# Nanobody substitutions against a Dyadobacter alkalitolerans response regulator

The target is a response regulator from Dyadobacter alkalitolerans.

Target sequence: MFIKTLLKMHILIAEDDQDDQEIIKLALDRLDVNISLKMVENGQQALDYLSLLADDQLPCMAILDMNMPVMNGLQTLELMNAQQRCKQIPKVIFSTSDSADYKAKSLDHGAVDYVVKPLSLKEFVVCLDKMIDYCRGK

Starting nanobody, numbered sequentially along the chain: QVQLQESGGGLVQAGGSLRLSCAVSGITFSEAALYWYRQAPGKQRELVAIIDDLGRPNYADSAKGRFTISRDNTKNTVYLQMDNLKPEDTAVYYCNAMINGRDYWGQGTQVTVSS

This is the structural model for those sequences.
Amino acid sequence: MFIKTLLKMHILIAEDDQDDQEIIKLALDRLDVNISLKMVENGQQALDYLSLLADDQLPCMAILDMNMPVMNGLQTLELMNAQQRCKQIPKVIFSTSDSADYKAKSLDHGAVDYVVKPLSLKEFVVCLDKMIDYCRGK
Amino acid sequence: QVQLQESGGGLVQAGGSLRLSCAVSGITFSEAALYWYRQAPGKQRELVAIIDDLGRPNYADSAKGRFTISRDNTKNTVYLQMDNLKPEDTAVYYCNAMINGRDYWGQGTQVTVSS
């Protein structure tokens, strides 16, 4: 007997700021998509989470805040890409900084996008909607 | 309103066993992924075990072979059976649920393992 969950898609989000966590959750609720979030507070927690999952339980994408305690977004990106099973997960860096240097480094290390955090919930909805297209296969 | 209530903690001698329970209300339990975390004094909260909505468990290295996570969807309860306990397992244990874009946390239950 083979039972497949029709769709158990989830996004891994590494974000240490609780206000940003709440805005992201509210924005996803507004989008009315059938995608769950797993929220962690730093890159090490993200790697620990991924290490416990079977390959078919891996998130459909990861959103990594650039600035986090313990292990930042760029370090997390590099360590995920060093692991064969995590290489295929699309990774977006989400940052308050509009630094061309940070953007270039992120893309050079295999992020699929570098997104500057907006200031309002309405703008977060637009940003998140675009980012989750990586889970939709486009 | 979502509620997660842990129980079953306490004092136990090294080598002993405890079973933690977490009763969950206010969500569709059968669709949730469920987690046990623990936090010892002065340490970061660490993930101990995961059970997905299909009942598939995964364990941290520190828990493998000693701990068993399980779920009962008729009782909306997730369990952590802890065997061969060591003083290093002393911590507050937290239940966590992920569903519909939200994380929910219980208040924790203390486990103390004496040598």
């Amino acid at each position: 007997m083979f039972i497949k969950t029709l769709l158990k898609m989830h996004i891994l989000i590494a974000e240490d700021d609780q206000d940003d966590q709440e805005i992201i959750k509210l924005a996803l609720d507004r989008l009315d998509v059938n995608i769950s979030l797993k929220m962690v507070e730093n890159g090490q927690q993200a790697l620990d989470y991924l290490s416990l999952l079977a390959d078919d339980q891996l998130p459909c994408m990861a959103i990594l805040d650039m600035n986090m305690p313990v292990m930042n977004g760029l370090q997390t990106l590099e360590l995920m890409n060093a692991q064969q099973r995590c290489k295929q997960i699309p990774k977006v860096i989400f940052s308050t900084s509009d630094s061309a240097d940070y953007k270039a480094k992120s893309l050079d290390h295999g992020a699929v996008d570098y997104v500057v955090k907006p200031l309002s919930l309405k703008e977060f909805v637009v940003c998140l909607d675009k980012m989750i297209d990586y889970c939709r296969g486009k | 309103q979502v509620q997660l209530q842990e129980s079953g903690g306490g004092l136990v001698q090294a080598g002993g066993s405890l079973r933690l329970s977490c009763a969950v209300s206010g969500i569709t339990f059968s669709e949730a992924a469920l987690y046990w975390y623990r936090q010892a004094p002065g340490k970061q909260r660490e993930l101990v075990a995961i059970i997905d909505d299909l009942g598939r468990p995964n364990y941290a290295d520190s828990a493998k072979g000693r701990f068993t996570i399980s779920r009962d969807n008729t009782k909306n309860t997730v369990y952590l059976q802890m065997d061969n306990l060591k003083p290093e397992d002393t911590a507050v244990y937290y239940c966590n649920a992920m569903i519909n874009g939200r994380d929910y946390w219980g208040q924790g239950t203390q486990v103390t393992v004496s040598s």

Every structure and binding effect here is a computed prediction, not a measurement.

## Round 1: D53N

D53N gives a much worse predicted binder than the starting design, our first reference. Binder D53, in CDR2, only grazes target K8, yet with asparagine there the complex can't be modelled reliably. Losing a negative charge near that lysine may matter, though so light a contact hardly explains the drop.

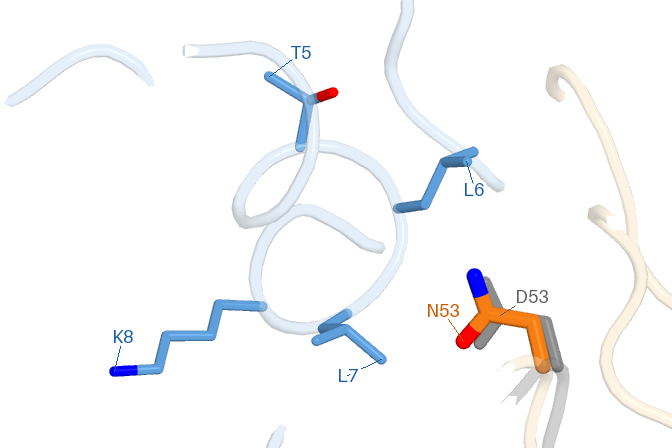
D53N near target T5, L6, L7 and K8, with the old side chain gray, the new one orange and the target blue. In every panel, a dashed line is a polar contact in that particular model; the text counts only contacts that most of the models share.

## Round 2: D53Y

Predicted affinity after D53Y is sharply reduced. Tyrosine removes the same charge near target K8 and adds bulk, and again no dependable binding arrangement emerges. The reference keeps D53.

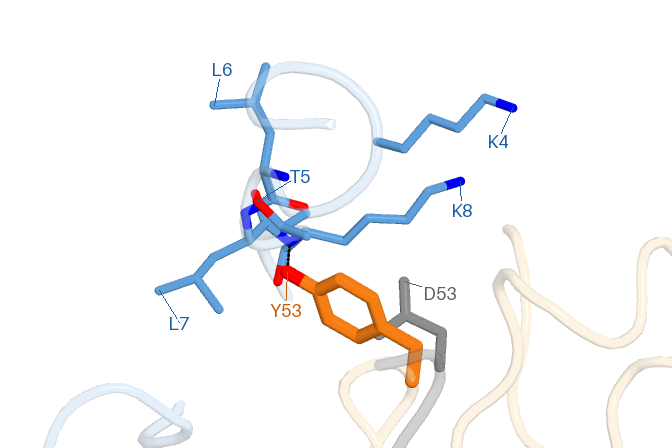
D53Y with target residues K4 through K8.

## Round 3: Y35D

Introducing Y35D greatly decreases predicted affinity. Binder Y35, in CDR1, lies against target K38 and Y49, while the variant has no trustworthy placement. Aspartate could in principle pair with the lysine, but it probably can't replace the ring's broad packing surface. Y35 stays.

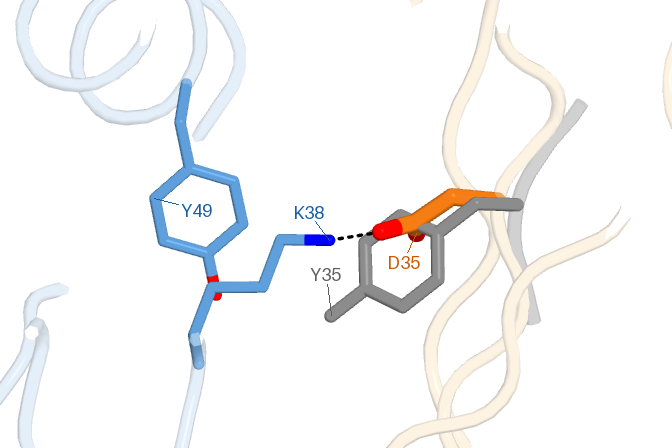
Y35D beside target K38 and Y49.

## Round 4: M98Q

M98Q makes a better predicted binder and becomes the reference. In CDR3, methionine rests against target L37 and K38. Glutamine keeps the K38 contact and hydrogen-bonds to the backbone of target M39, although binder D52 loses its bond to target Q57. An amide likely suits this strand because it can engage exposed backbone groups.

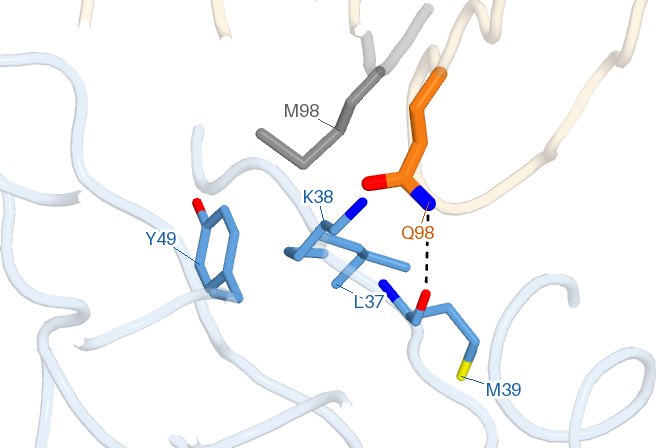
M98Q with target L37, K38, M39 and Y49.

## Round 5: G101P

Modelled affinity improves with G101P, which is carried forward. The CDR3 glycine's backbone hydrogen bond to target K25 gives way to proline packing against D29 on the same helix. Binder N100 now meets target S36, and binder D103 forms a salt bridge with K25, while binder R102 stops leaning on that lysine. The gain may come from this resettling of the loop, which gives K25 an oppositely charged partner.

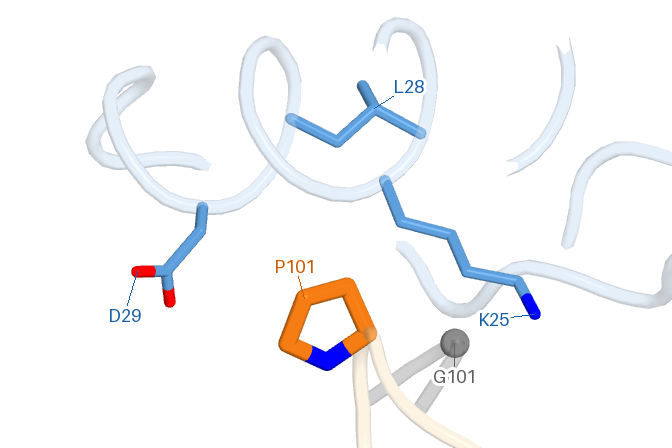
G101P near target K25, L28 and D29, with the old binder laid onto the new pose.

## Round 6: D53Y and L54G

Introducing D53Y with L54G leaves predicted affinity about the same, so neither is kept. Tyrosine brushes target K8 much as aspartate does, glycine gives up the leucine's contact with target T5, and binder R45 gains a salt bridge to target E41.

Compare round 2, where D53Y alone is very costly. The neighbouring glycine might make room, or the CDR3 changes might make the reference more forgiving. Either way, the charge at 53 isn't always required.

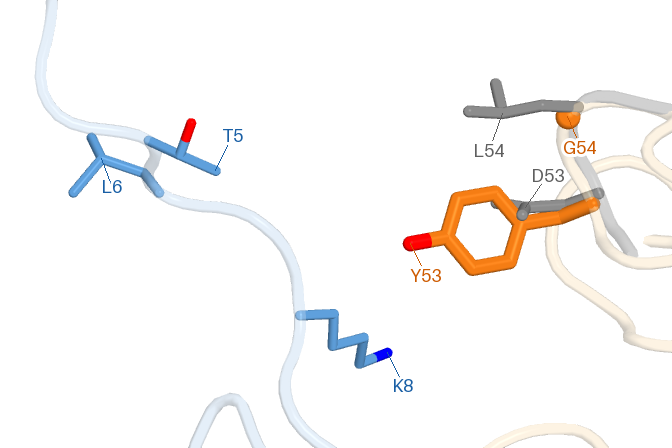
D53Y and L54G with target T5, L6 and K8.

## Round 7: P101Y and R102K

P101Y plus R102K brings essentially no change in predicted binding, and the reference stands. Where proline touches target D29, tyrosine spreads across L28, D29, I35 and L37 and hydrogen-bonds to the V33 and I35 backbones. The R45 bridge to target E41 also appears.

However, K102 finds no lasting partner in place of arginine's salt bridge to target E22. Binder A60, Q98 and N100 also lose contacts with target L52, L37 and S36, respectively. Gains and losses plausibly cancel, but the two substitutions can't be judged separately.

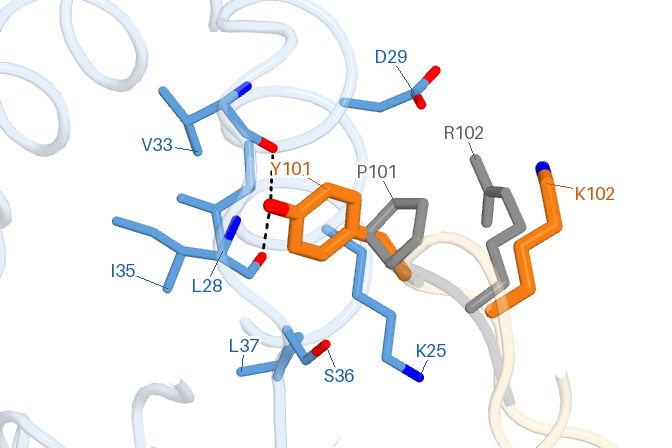
P101Y and R102K with target K25, L28, D29, V33, I35, S36 and L37.

## Round 8: N58Q

Computed affinity after N58Q is greatly reduced, so N58 stays. This CDR2 asparagine hydrogen-bonds to target Q57 and the L52 backbone. Glutamine still touches L52 but makes neither bond, probably because an extra methylene misplaces the amide. Binder A60 also leaves L52, and new contacts from binder Y35, R45 and D52 don't make up the loss.

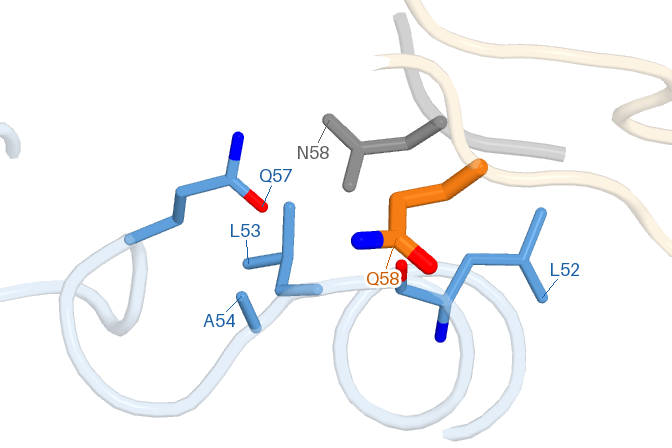
N58Q beside target L52, L53, A54 and Q57.

## Round 9: N100G

Introducing N100G increases predicted affinity, giving a new reference. Asparagine sits against target S36, whereas glycine makes a backbone-to-backbone hydrogen bond with L37. Dropping the side chain presumably lets CDR3 approach the strand more closely. Its neighbours benefit too: binder Q98 contacts target L37, P101 reaches L28, and R102 forms a salt bridge with D29.

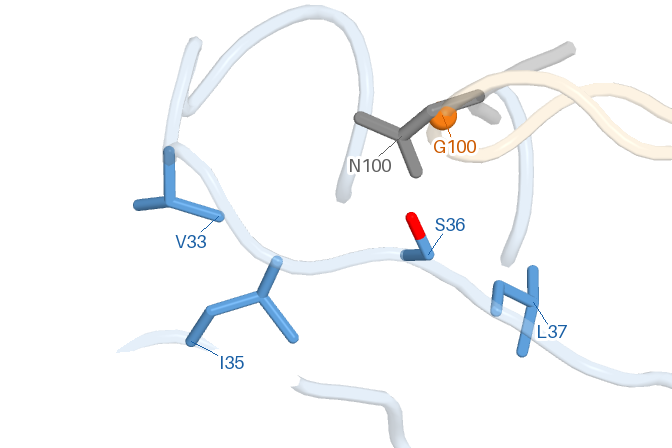
N100G with target V33, I35, S36 and L37.

## Round 10: Y35P

Y35P yields a far worse predicted binder and is dropped. The tyrosine's contact here is target K38, and without it the model finds no convincing complex. Proline removes the aromatic ring, as aspartate does in round 3, and may also distort the binder's backbone.

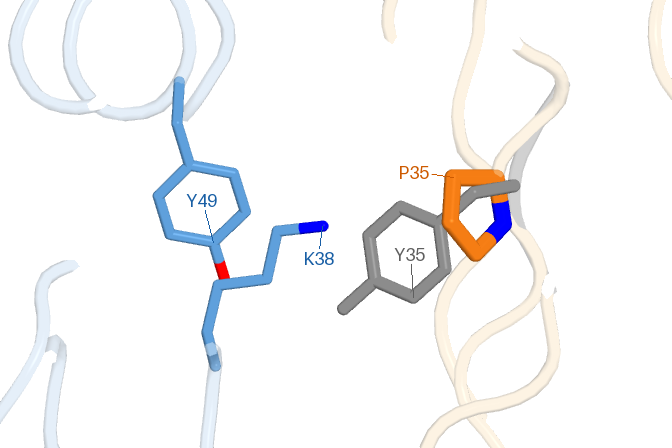
Y35P near target K38 and Y49.

## Round 11: D52Y

Predicted affinity falls steeply after D52Y, which isn't kept. Binder D52, in CDR2, touches target L7 in this reference. The variant's position on the target is too uncertain to read contacts from, but a large ring may not fit here.

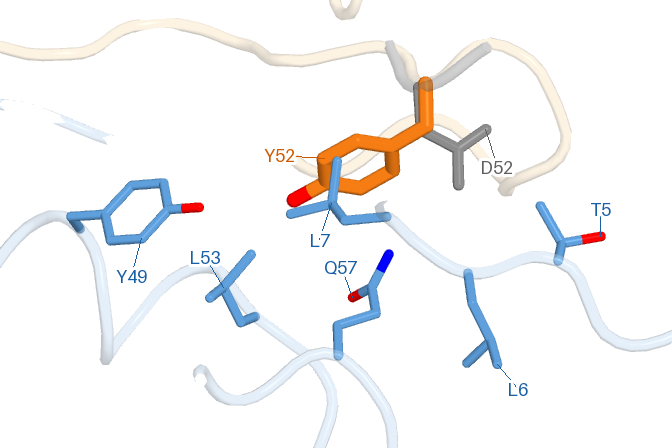
D52Y with target T5, L6, L7, Y49, L53 and Q57, the variant laid onto the earlier design's pose.

## Round 12: A33T

Introducing A33T leaves computed affinity roughly unchanged. This CDR1 alanine has no consistent target partner, and threonine merely skims target K8, apparently too little to matter. The reference keeps alanine.

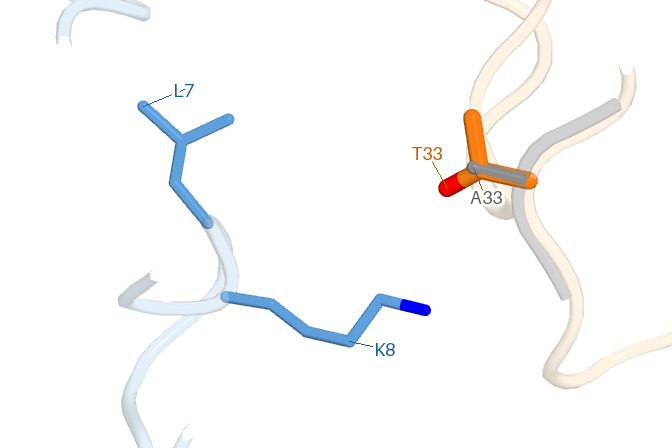
A33T near target L7 and K8.

## Round 13: Y59R

Y59R produces a better predicted binder and takes over as the reference. The CDR2 tyrosine hardly reaches target L52. Arginine lies along L52, L53 and A54, and its backbone hydrogen-bonds to that of L52.

Binder I50 adds contact with target L53, and binder R56 gains packing against D56 and a backbone bond to Q57, while binder N58 loses its bonds to L52 and Q57. The closer fit seems to outweigh both that loss and the like charge of nearby target R85.

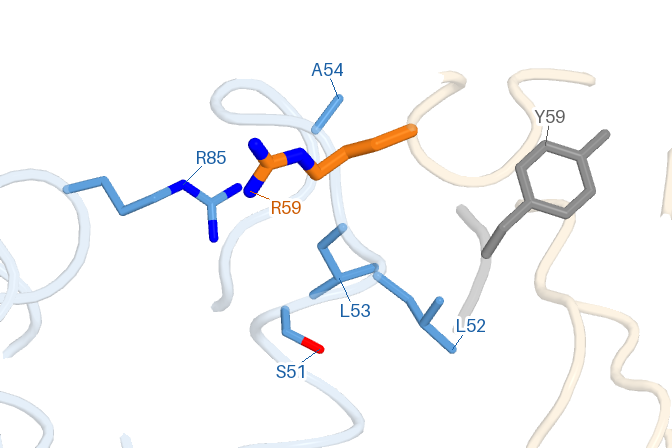
Y59R with target S51, L52, L53, A54 and R85, the old binder laid onto the new pose.

## Round 14: D52Y

Modelled affinity after D52Y is again much lower, and D52 stays. The aspartate now only just reaches target Q57, yet tyrosine still leaves the complex without a credible arrangement. That contact doesn't explain the loss, so crowding or a change in CDR2 shape is my guess.

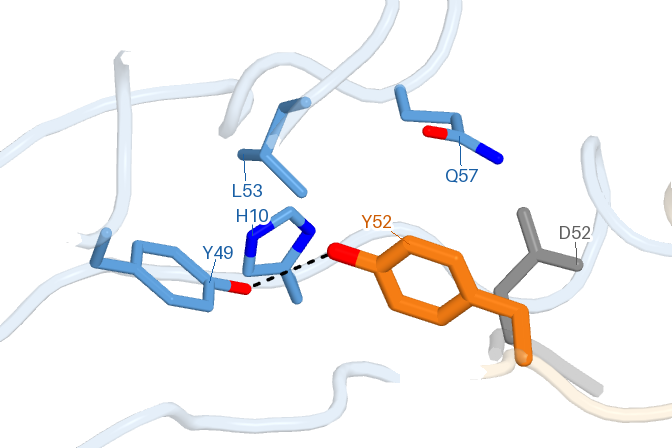
D52Y with target H10, Y49, L53 and Q57.

## Round 15: A33T and P101T

Introducing A33T with P101T increases predicted affinity, and both are kept. Binder T33 lightly touches target S36, where alanine has no regular contact. T101 keeps proline's contacts with target K25 and D29, trades L28 for L37, and adds a hydrogen bond to D29, which suits its hydroxyl. Binder Y35 also regains target Y49.

Round 12 hints that P101T contributes more, but that is on a different reference, so neither gets sole credit.

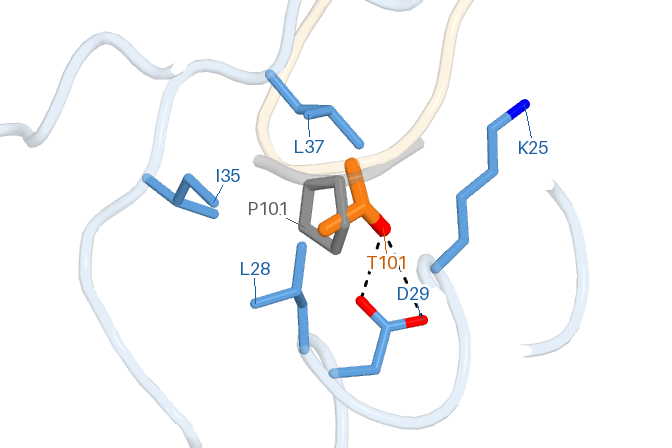
P101T with target K25, L28, D29, I35 and L37.

## The final design

The round 15 design is the best overall. Relative to the start it carries A33T, Y59R, M98Q, N100G and G101T, and it is predicted to bind far better, with a confidently modelled interface.

Final sequence: QVQLQESGGGLVQAGGSLRLSCAVSGITFSEATLYWYRQAPGKQRELVAIIDDLGRPNRADSAKGRFTISRDNTKNTVYLQMDNLKPEDTAVYYCNAQIGTRDYWGQGTQVTVSS

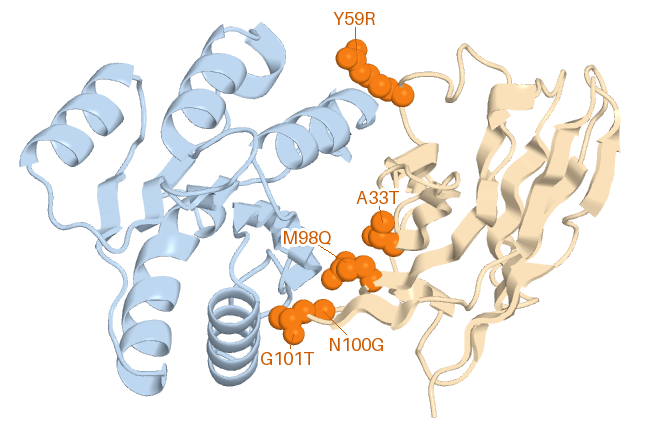
The final complex, with the target pale blue, the binder pale orange and side chains that differ from the start as orange spheres.

## What this target wants

Along the target's S36 to K38 strand, the predictions favor an amide at binder 98 and glycine at 100 for backbone hydrogen bonding, with binder Y35 and Y37 engaging K38. At the K25/D29 helix they favor complementary polar groups: binder T101 and R102 for D29, and D103 for K25.

Around target Y49 and L52, the favored design uses hydrophobic binder L47 and I50, a short amide at 58 and a long arginine at 59. Binder R56 pairs with target D56, and binder D53 with target K8.

The predictions argue against aspartate or proline at binder 35, tyrosine at 52 and glutamine at 58. Replacing D53 is risky too, being tolerated only alongside L54G on a later reference.